User: The starting design is an antibody Fv against bacterial translation initiation factor IF-1. How does it sit on its target?

Target: MAKQDAIELEGTVTEVLPNATFRVVTKGGHEVLSTLAGNMRRFRIRVLQGDRVTLEVSPYDLTRGRITFRHKS

Starting design: VH: QVQLVQSGAEVKKPGASVKVSCKAFGYTFTSNVMHWVRQAPGQGLEWVGWIAPKIGVPNYAQKFQGRVTMTRDTSISTAYMELSRLRSDDTAVYYCARIDMLPIPISIWGQGTMVTVSS VL: DIQMTQSPSSVSASVGDRVTIACRASESVNIFLNWYQQRPGKAPQLLIYAASNLASGVPSRFSGSGSGTDFTLTINSLQPEDFATYYCQQGYSSQATFGGGTKLEIK

The two are predicted to dock like this:
Amino acid sequence: MAKQDAIELEGTVTEVLPNATFRVVTKGGHEVLSTLAGNMRRFRIRVLQGDRVTLEVSPYDLTRGRITFRHKS
Amino acid sequence: QVQLVQSGAEVKKPGASVKVSCKAFGYTFTSNVMHWVRQAPGQGLEWVGWIAPKIGVPNYAQKFQGRVTMTRDTSISTAYMELSRLRSDDTAVYYCARIDMLPIPISIWGQGTMVTVSS
Amino acid sequence: DIQMTQSPSSVSASVGDRVTIACRASESVNIFLNWYQQRPGKAPQLLIYAASNLASGVPSRFSGSGSGTDFTLTINSLQPEDFATYYCQQGYSSQATFGGGTKLEIK
């Protein structure tokens, strides 16, 4: 996904899935299947059900994204 | 077949509460957000809120904050919308809806529940 | 809240006509703009999602365009079943909002 084309969204993790995959619902109600961005993996950020997150979604594949930040409660 | 089946029509007096149910069939209930949308007679669509059934977390339209409660019972694949302190201008058809962007973008709407508020 | 303004509120047209319906947001919703069709007495149906993508089963005579604040639904070569009310809806903010609707009537 080209970074200059990515759409930054806020969302909530609704489900933690196998292989570090997450179902996220955006604040507008869009459901996105997400992985962790490299910075999240590099810093070993753990993402759990219910976490508020920032994610990037390609306008060319709205069904897939990557989590770039986990917000503190 | 995927479908949403809502509870029947309700007639209420001002000041009462109503609780509408929406039972999901044909898919994993907890895998998708459930929206609630209403439509007053002869009027347009008005979003009421959504609930994420897996975690039970709702998001309400600001207009209804403090008067609406959205819940679910995952054991019977049913979402609920309760609206309190009813007024005559709450008279509307209330829809539950699933708008699925994964993997195929379709929408599934319940048949609607008419709620009439009259003195 | 982001306000969604549709224009026109109604339009009269004939079978075979091309019709354009506009939707304007009070602030950017990026591409997160949906269009719904509602036939009389029926629940709404998703027509276009993310500004320009056809929902499953929607005929190619429907198209959507726009991003940011200005969006357009176009129906080429109207069919009898297209006489309905059309709503835009933004899904960008936490306050999903519908436009006021555009009723498409037979001339």

Reply: It lies mainly across the target's strands. The heavy chain (HC) covers the area around target T14, V25 and E31, while the light chain (LC) meets a hydrophobic patch formed by target I7, L9, P59 and L62. Numbering is sequential along each chain, and residues without a chain label belong to the target. All structures are modelled, and the effects on binding are estimates that no experiment has checked.

User: What happens with HC I55E and HC L102W together?

Reply: HC I55 rests against T14 and Q49, and HC L102 against E31 and T63. This candidate is a far poorer predicted binder. It has no reliable placement, but a charge replacing a hydrophobic contact, an oversized ring, or both could be responsible.

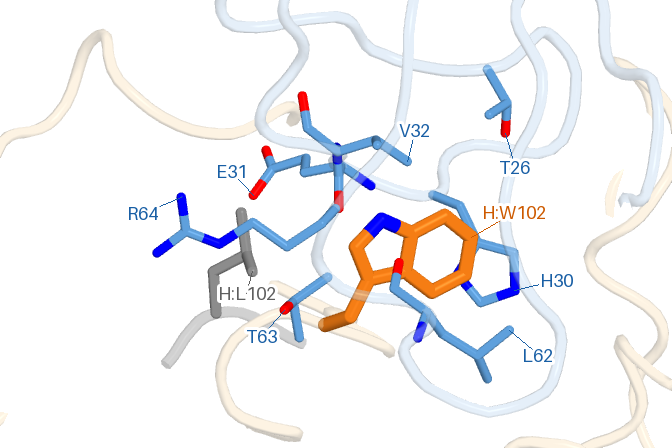
HC L102W is overlaid on the earlier pose near target E31 and T63, with the old side chain gray, the new one orange and target residues blue. Here and below, any dashes link polar atoms that lie close in one sampled model; the text counts only contacts that most of the models share.

User: What about HC I55R with LC F32T?

Reply: HC I55 touches T14 and Q49, while LC F32 lies against I7, L9 and H30. Computed binding goes down sharply, and the pose is uncertain. Both edits trade hydrophobic surface for polarity, so either may contribute.

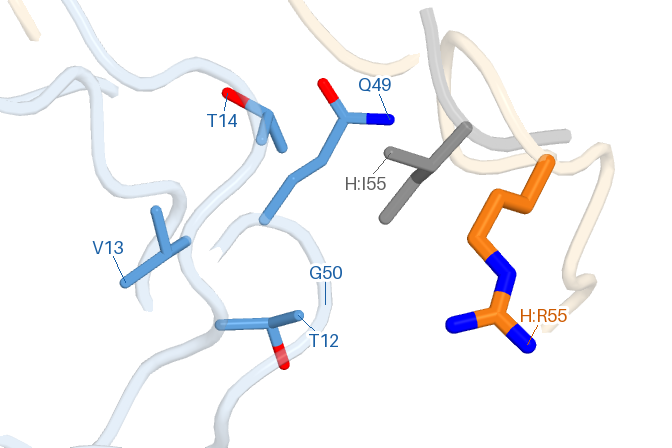
HC I55R is overlaid on the earlier pose beside target T14 and Q49.

User: And HC W50E with LC S94R?

Reply: HC W50 covers V25, K27 and G29, and LC S94 also meets K27. The pair comes out far behind in the prediction, without a dependable pose. Losing the broad indole may be costly, as may putting arginine beside a target lysine.

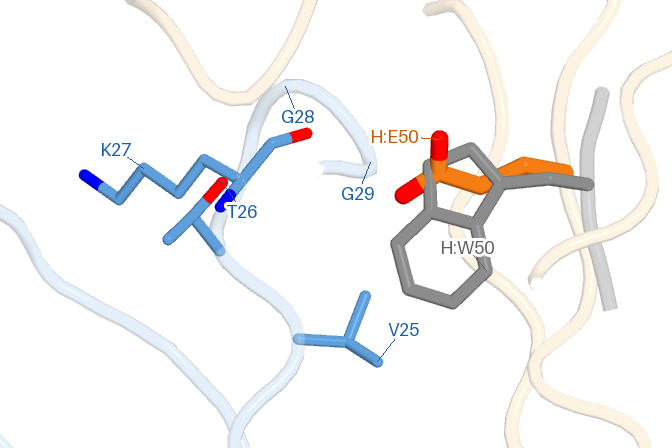
HC W50E is shown with target V25, K27 and G29.

User: What does LC S93Y do alone?

Reply: The serine only grazes K27 and G28. Replacing it is predicted to be harmful. The new contacts are uncertain, but a large ring may fit poorly beside this target loop.

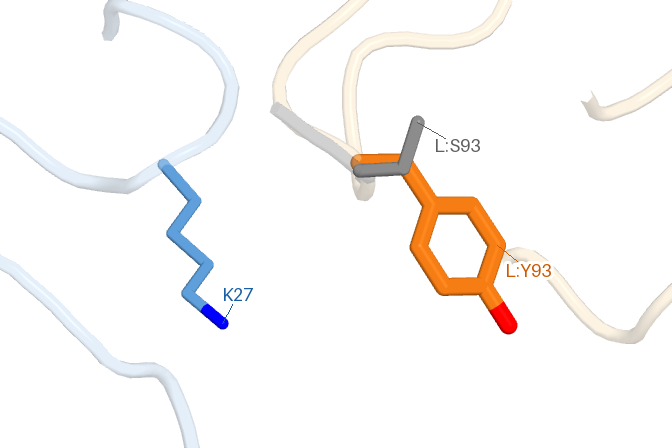
LC S93Y appears next to target K27.

User: How does LC I31T fare?

Reply: LC I31 nestles against I7, P59 and L62. With threonine, the modelled interaction gets much weaker. No clear pose emerges, though a hydroxyl probably suits these nonpolar neighbours badly.

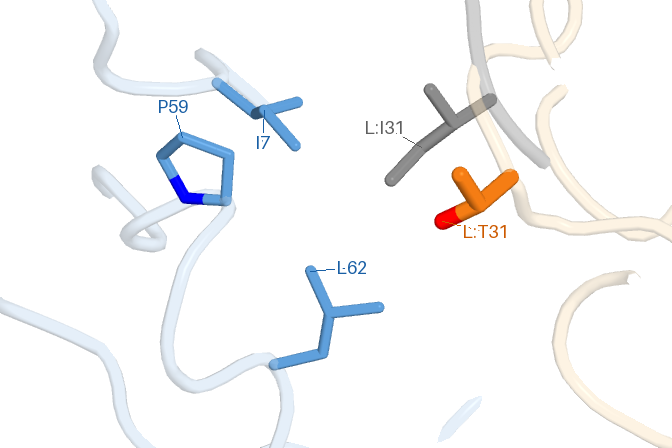
LC I31T is drawn among target I7, P59 and L62.

User: What about HC N32D plus LC A50L?

Reply: HC N32 hydrogen-bonds to E31, and LC A50 just brushes L62. This is a poorer predicted binder, with no settled placement. Aspartate could repel E31, although the leucine's share cannot be separated.

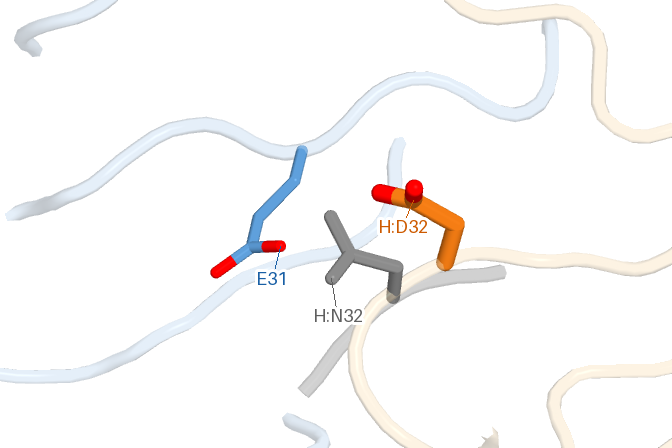
HC N32D is shown beside target E31.

User: And LC N30G?

Reply: The asparagine leans on I7. Computed binding goes down steeply, leaving the pose unresolved. Glycine removes the side chain and may also loosen the loop carrying LC I31 and LC F32.

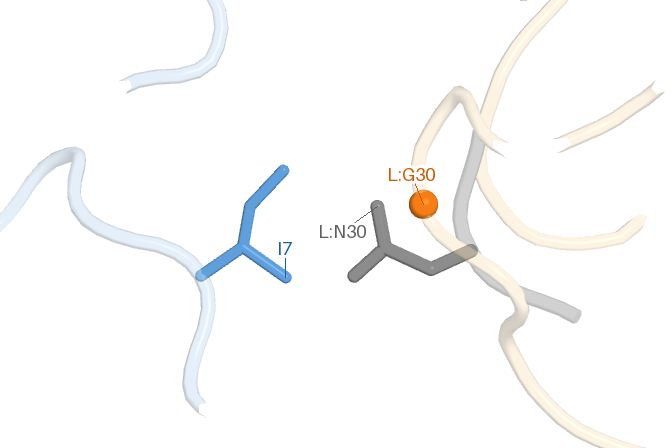
LC N30G appears with target I7.

User: What does LC F32Y do?

Reply: The phenylalanine contacts I7, L9 and H30. The edit is predicted to be very harmful, and the binder cannot be placed reliably. Since tyrosine adds only a hydroxyl, the site may lack room or a hydrogen-bond partner for it.

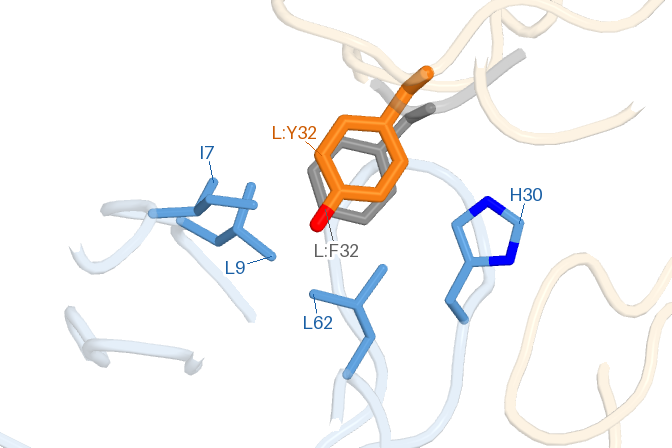
LC F32Y is shown among target I7, L9, H30 and L62.

User: How about LC F32N with LC G91Q?

Reply: LC F32 sits against I7, L9 and H30, while LC G91 skims G28 and H30. The modelled interaction gets far weaker, with no trustworthy pose. Loss of the nonpolar ring is a plausible cause, but the glutamine could matter too.

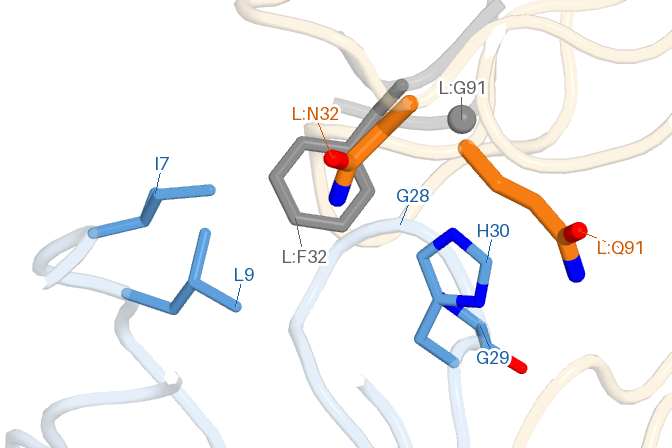
LC F32N and LC G91Q are overlaid on the earlier pose near target I7, L9, G28 and H30.

User: What happens with LC S94D?

Reply: LC S94 lies against K27. The edit is predicted to be helpful, and this candidate becomes the baseline. Aspartate keeps that contact, and LC F32 now reaches L62. A negative charge near the lysine is probably favorable, although no salt bridge appears.

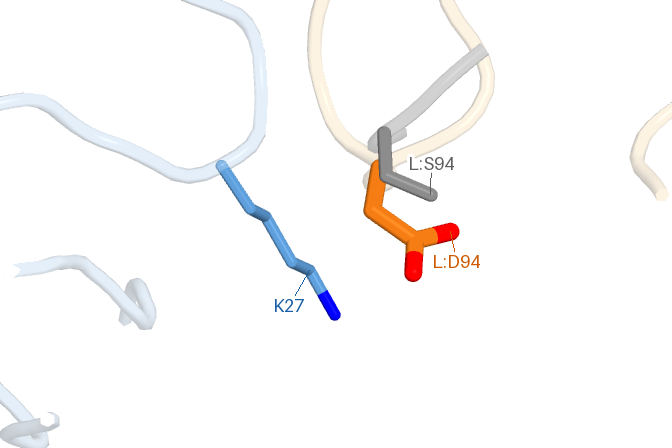
LC S94D is drawn beside target K27.

User: On that baseline, what do HC L102Y and LC F32Q do?

Reply: Here HC L102 touches T63, and LC F32 touches I7, L9, H30 and L62. The candidate comes out far behind in the prediction, its placement unclear. Polar glutamine likely serves the hydrophobic patch poorly, though the tyrosine may add to the loss.

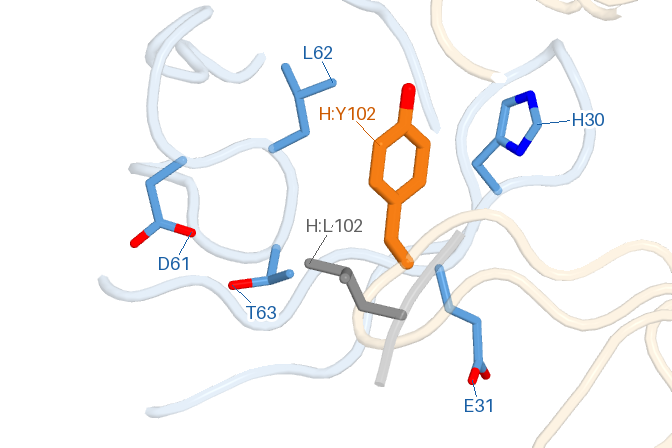
HC L102Y appears near target E31, L62 and T63.

User: And HC K54R with LC D94N?

Reply: HC K54 rests on E15, and LC D94 on K27. Computed binding goes down. The arginine contacts T14 and forms a salt bridge with E15, but also approaches the positive R23. The asparagine stays on K27, HC W50 loses its packing there, and HC L102 gains L62. Repulsion from R23 or the lost negative charge near K27 may outweigh the bridge.

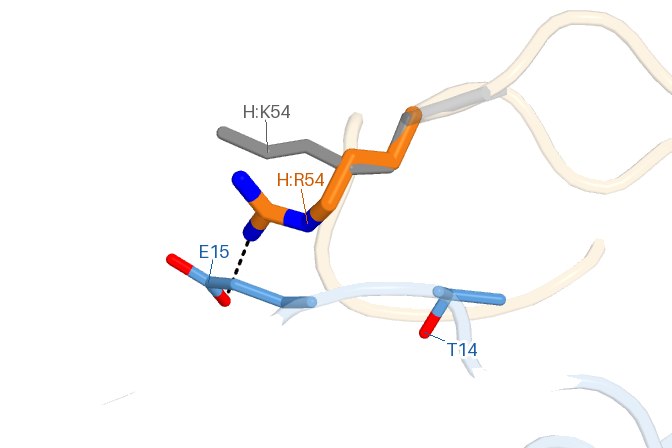
HC K54R is shown with target T14 and E15.

User: What about LC N30Y and LC S93W?

Reply: LC N30 meets I7, while LC S93 lightly touches K27 and G28. Together the edits make a poorer predicted binder. Tyrosine keeps the I7 contact and tryptophan remains marginal, but LC I31 loses I7. The added bulk may disturb existing packing while offering little in return.

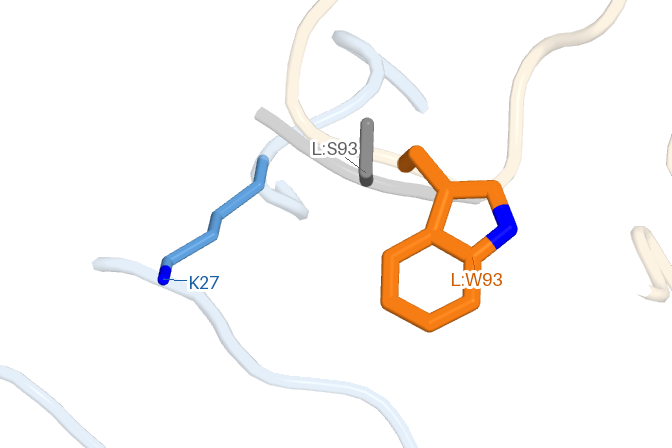
LC S93W is drawn near target K27.

User: How does HC S31N with LC S93W compare?

Reply: Both serines are peripheral, HC S31 by E31 and LC S93 by K27 and G28. The modelled interaction gets much weaker. Neither replacement makes more than a glancing contact. LC Y92 gains a hydrogen bond to the E8 backbone, but HC W50 loses its packing on K27 and LC F32 loses L62. These indirect shifts may contribute, though they do not clearly explain so large a drop.

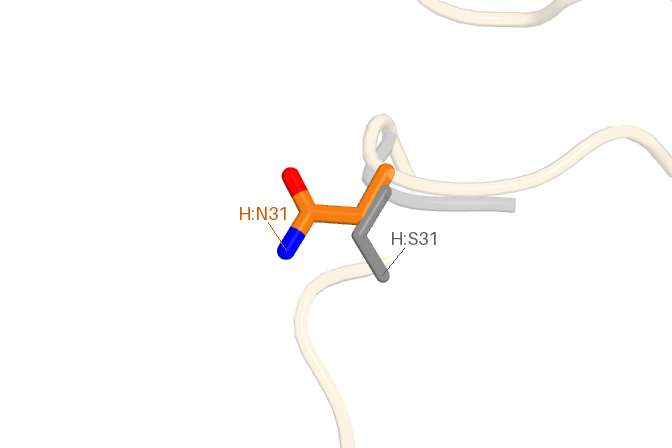
HC S31N is shown with no target residue close enough to draw.

User: What do HC V57L and LC G91F do?

Reply: HC V57 has no consistent contact, and LC G91 hardly reaches G28 and H30. This candidate comes out far ahead in the prediction and becomes the baseline, with LC S94D retained. The leucine reaches T12, and the phenylalanine settles against G28 and H30. Both plausibly fill unused space with nonpolar surface, but neither can be credited alone.

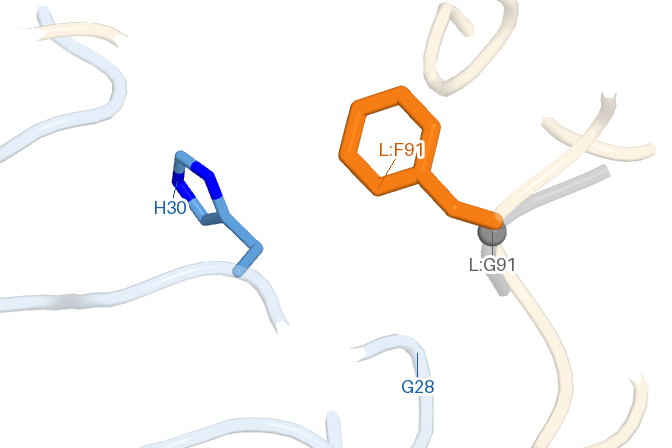
LC G91F appears with target G28 and H30.

User: What about LC I31V?

Reply: The isoleucine contacts I7, P59 and L62. Shortening it is predicted to be harmless, with no clear gain, so the baseline stays. Valine retains only L62, which HC M101 now also touches. Set beside the similarly sized threonine, this suggests that nonpolar character matters more than reach, although the baselines differ.

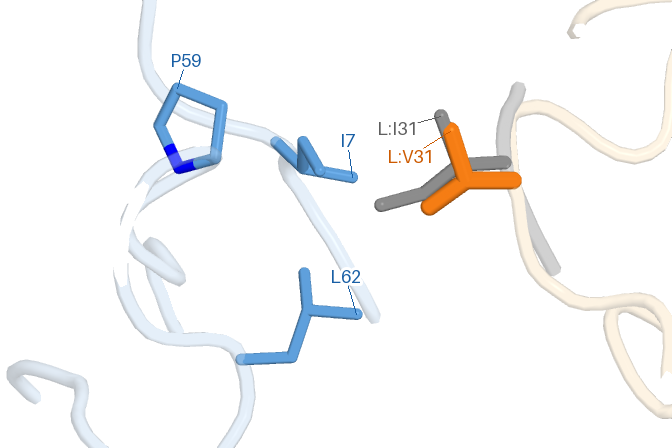
LC I31V is shown among target I7, P59 and L62.

User: And HC D100W with LC N30L?

Reply: HC D100 sits near the similarly charged E31, and LC N30 rests on I7. Computed binding is essentially unchanged, and the baseline stands. Tryptophan finds no lasting contact, and leucine only brushes I7. LC A50 gains L62, while LC F91 loses G28. Relief of charge repulsion may be offset by poorer packing.

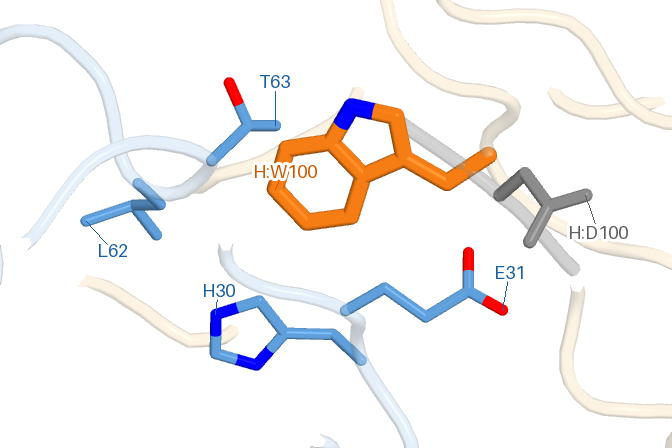
HC D100W is drawn with target H30, E31, L62 and T63.

User: What happens with LC A50I and LC D94N?

Reply: LC A50 grazes L62, and LC D94 lies against K27. The pair comes out behind in the prediction. Isoleucine makes firmer contact with L62 and asparagine keeps K27, but HC W50 loses a hydrogen bond to the K27 backbone and LC N30 loses I7. Crowding near L62 or removal of the negative charge could explain it.

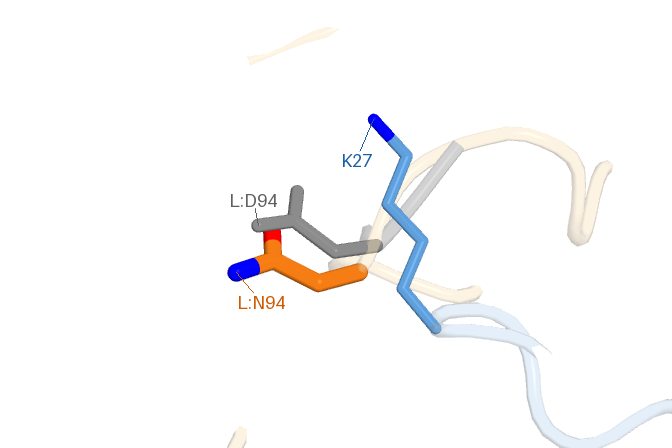
LC D94N appears beside target K27.

User: Which design is best overall?

Reply: The baseline carrying LC S94D, HC V57L and LC G91F. It is a far better predicted binder than the start, with a confidently modelled interface.

Its sequence: VH: QVQLVQSGAEVKKPGASVKVSCKAFGYTFTSNVMHWVRQAPGQGLEWVGWIAPKIGLPNYAQKFQGRVTMTRDTSISTAYMELSRLRSDDTAVYYCARIDMLPIPISIWGQGTMVTVSS VL: DIQMTQSPSSVSASVGDRVTIACRASESVNIFLNWYQQRPGKAPQLLIYAASNLASGVPSRFSGSGSGTDFTLTINSLQPEDFATYYCQQFYSDQATFGGGTKLEIK

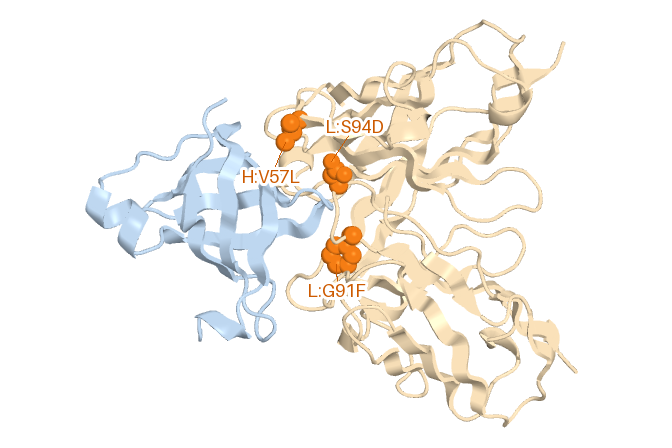
The whole final complex shows the target in pale blue and the binder in pale orange, with side chains that differ from the start as orange spheres.

User: What does this target want from a binder?

Reply: The predictions favor nonpolar cover over I7, L9, P59 and L62: phenylalanine at LC 32 and isoleucine or valine at LC 31, flanked by LC N30 and LC Y92. They also favor leucine at HC 57 together with phenylalanine at LC 91, extending contact to T12, G28 and H30.

Near K27, they prefer aspartate at LC 94. In the best model, HC W50 spreads over V25 and the adjoining loop, and both it and HC N59 hydrogen-bond to the K27 backbone. The HC V33 backbone bonds to E31, LC Y49 bonds to H30, HC K54 meets E15, and HC I55 covers T14 and Q49, though no candidate isolates these contributions.

The predictions argue against hydroxyl-bearing side chains at LC 31 or LC 32, glycine at LC 30 and large aromatics at LC 93. More tentatively, because the evidence comes from paired edits, they disfavor a charge at HC 55, an acid at HC 32 or HC 50, large rings at HC 102 and extra bulk at LC 50.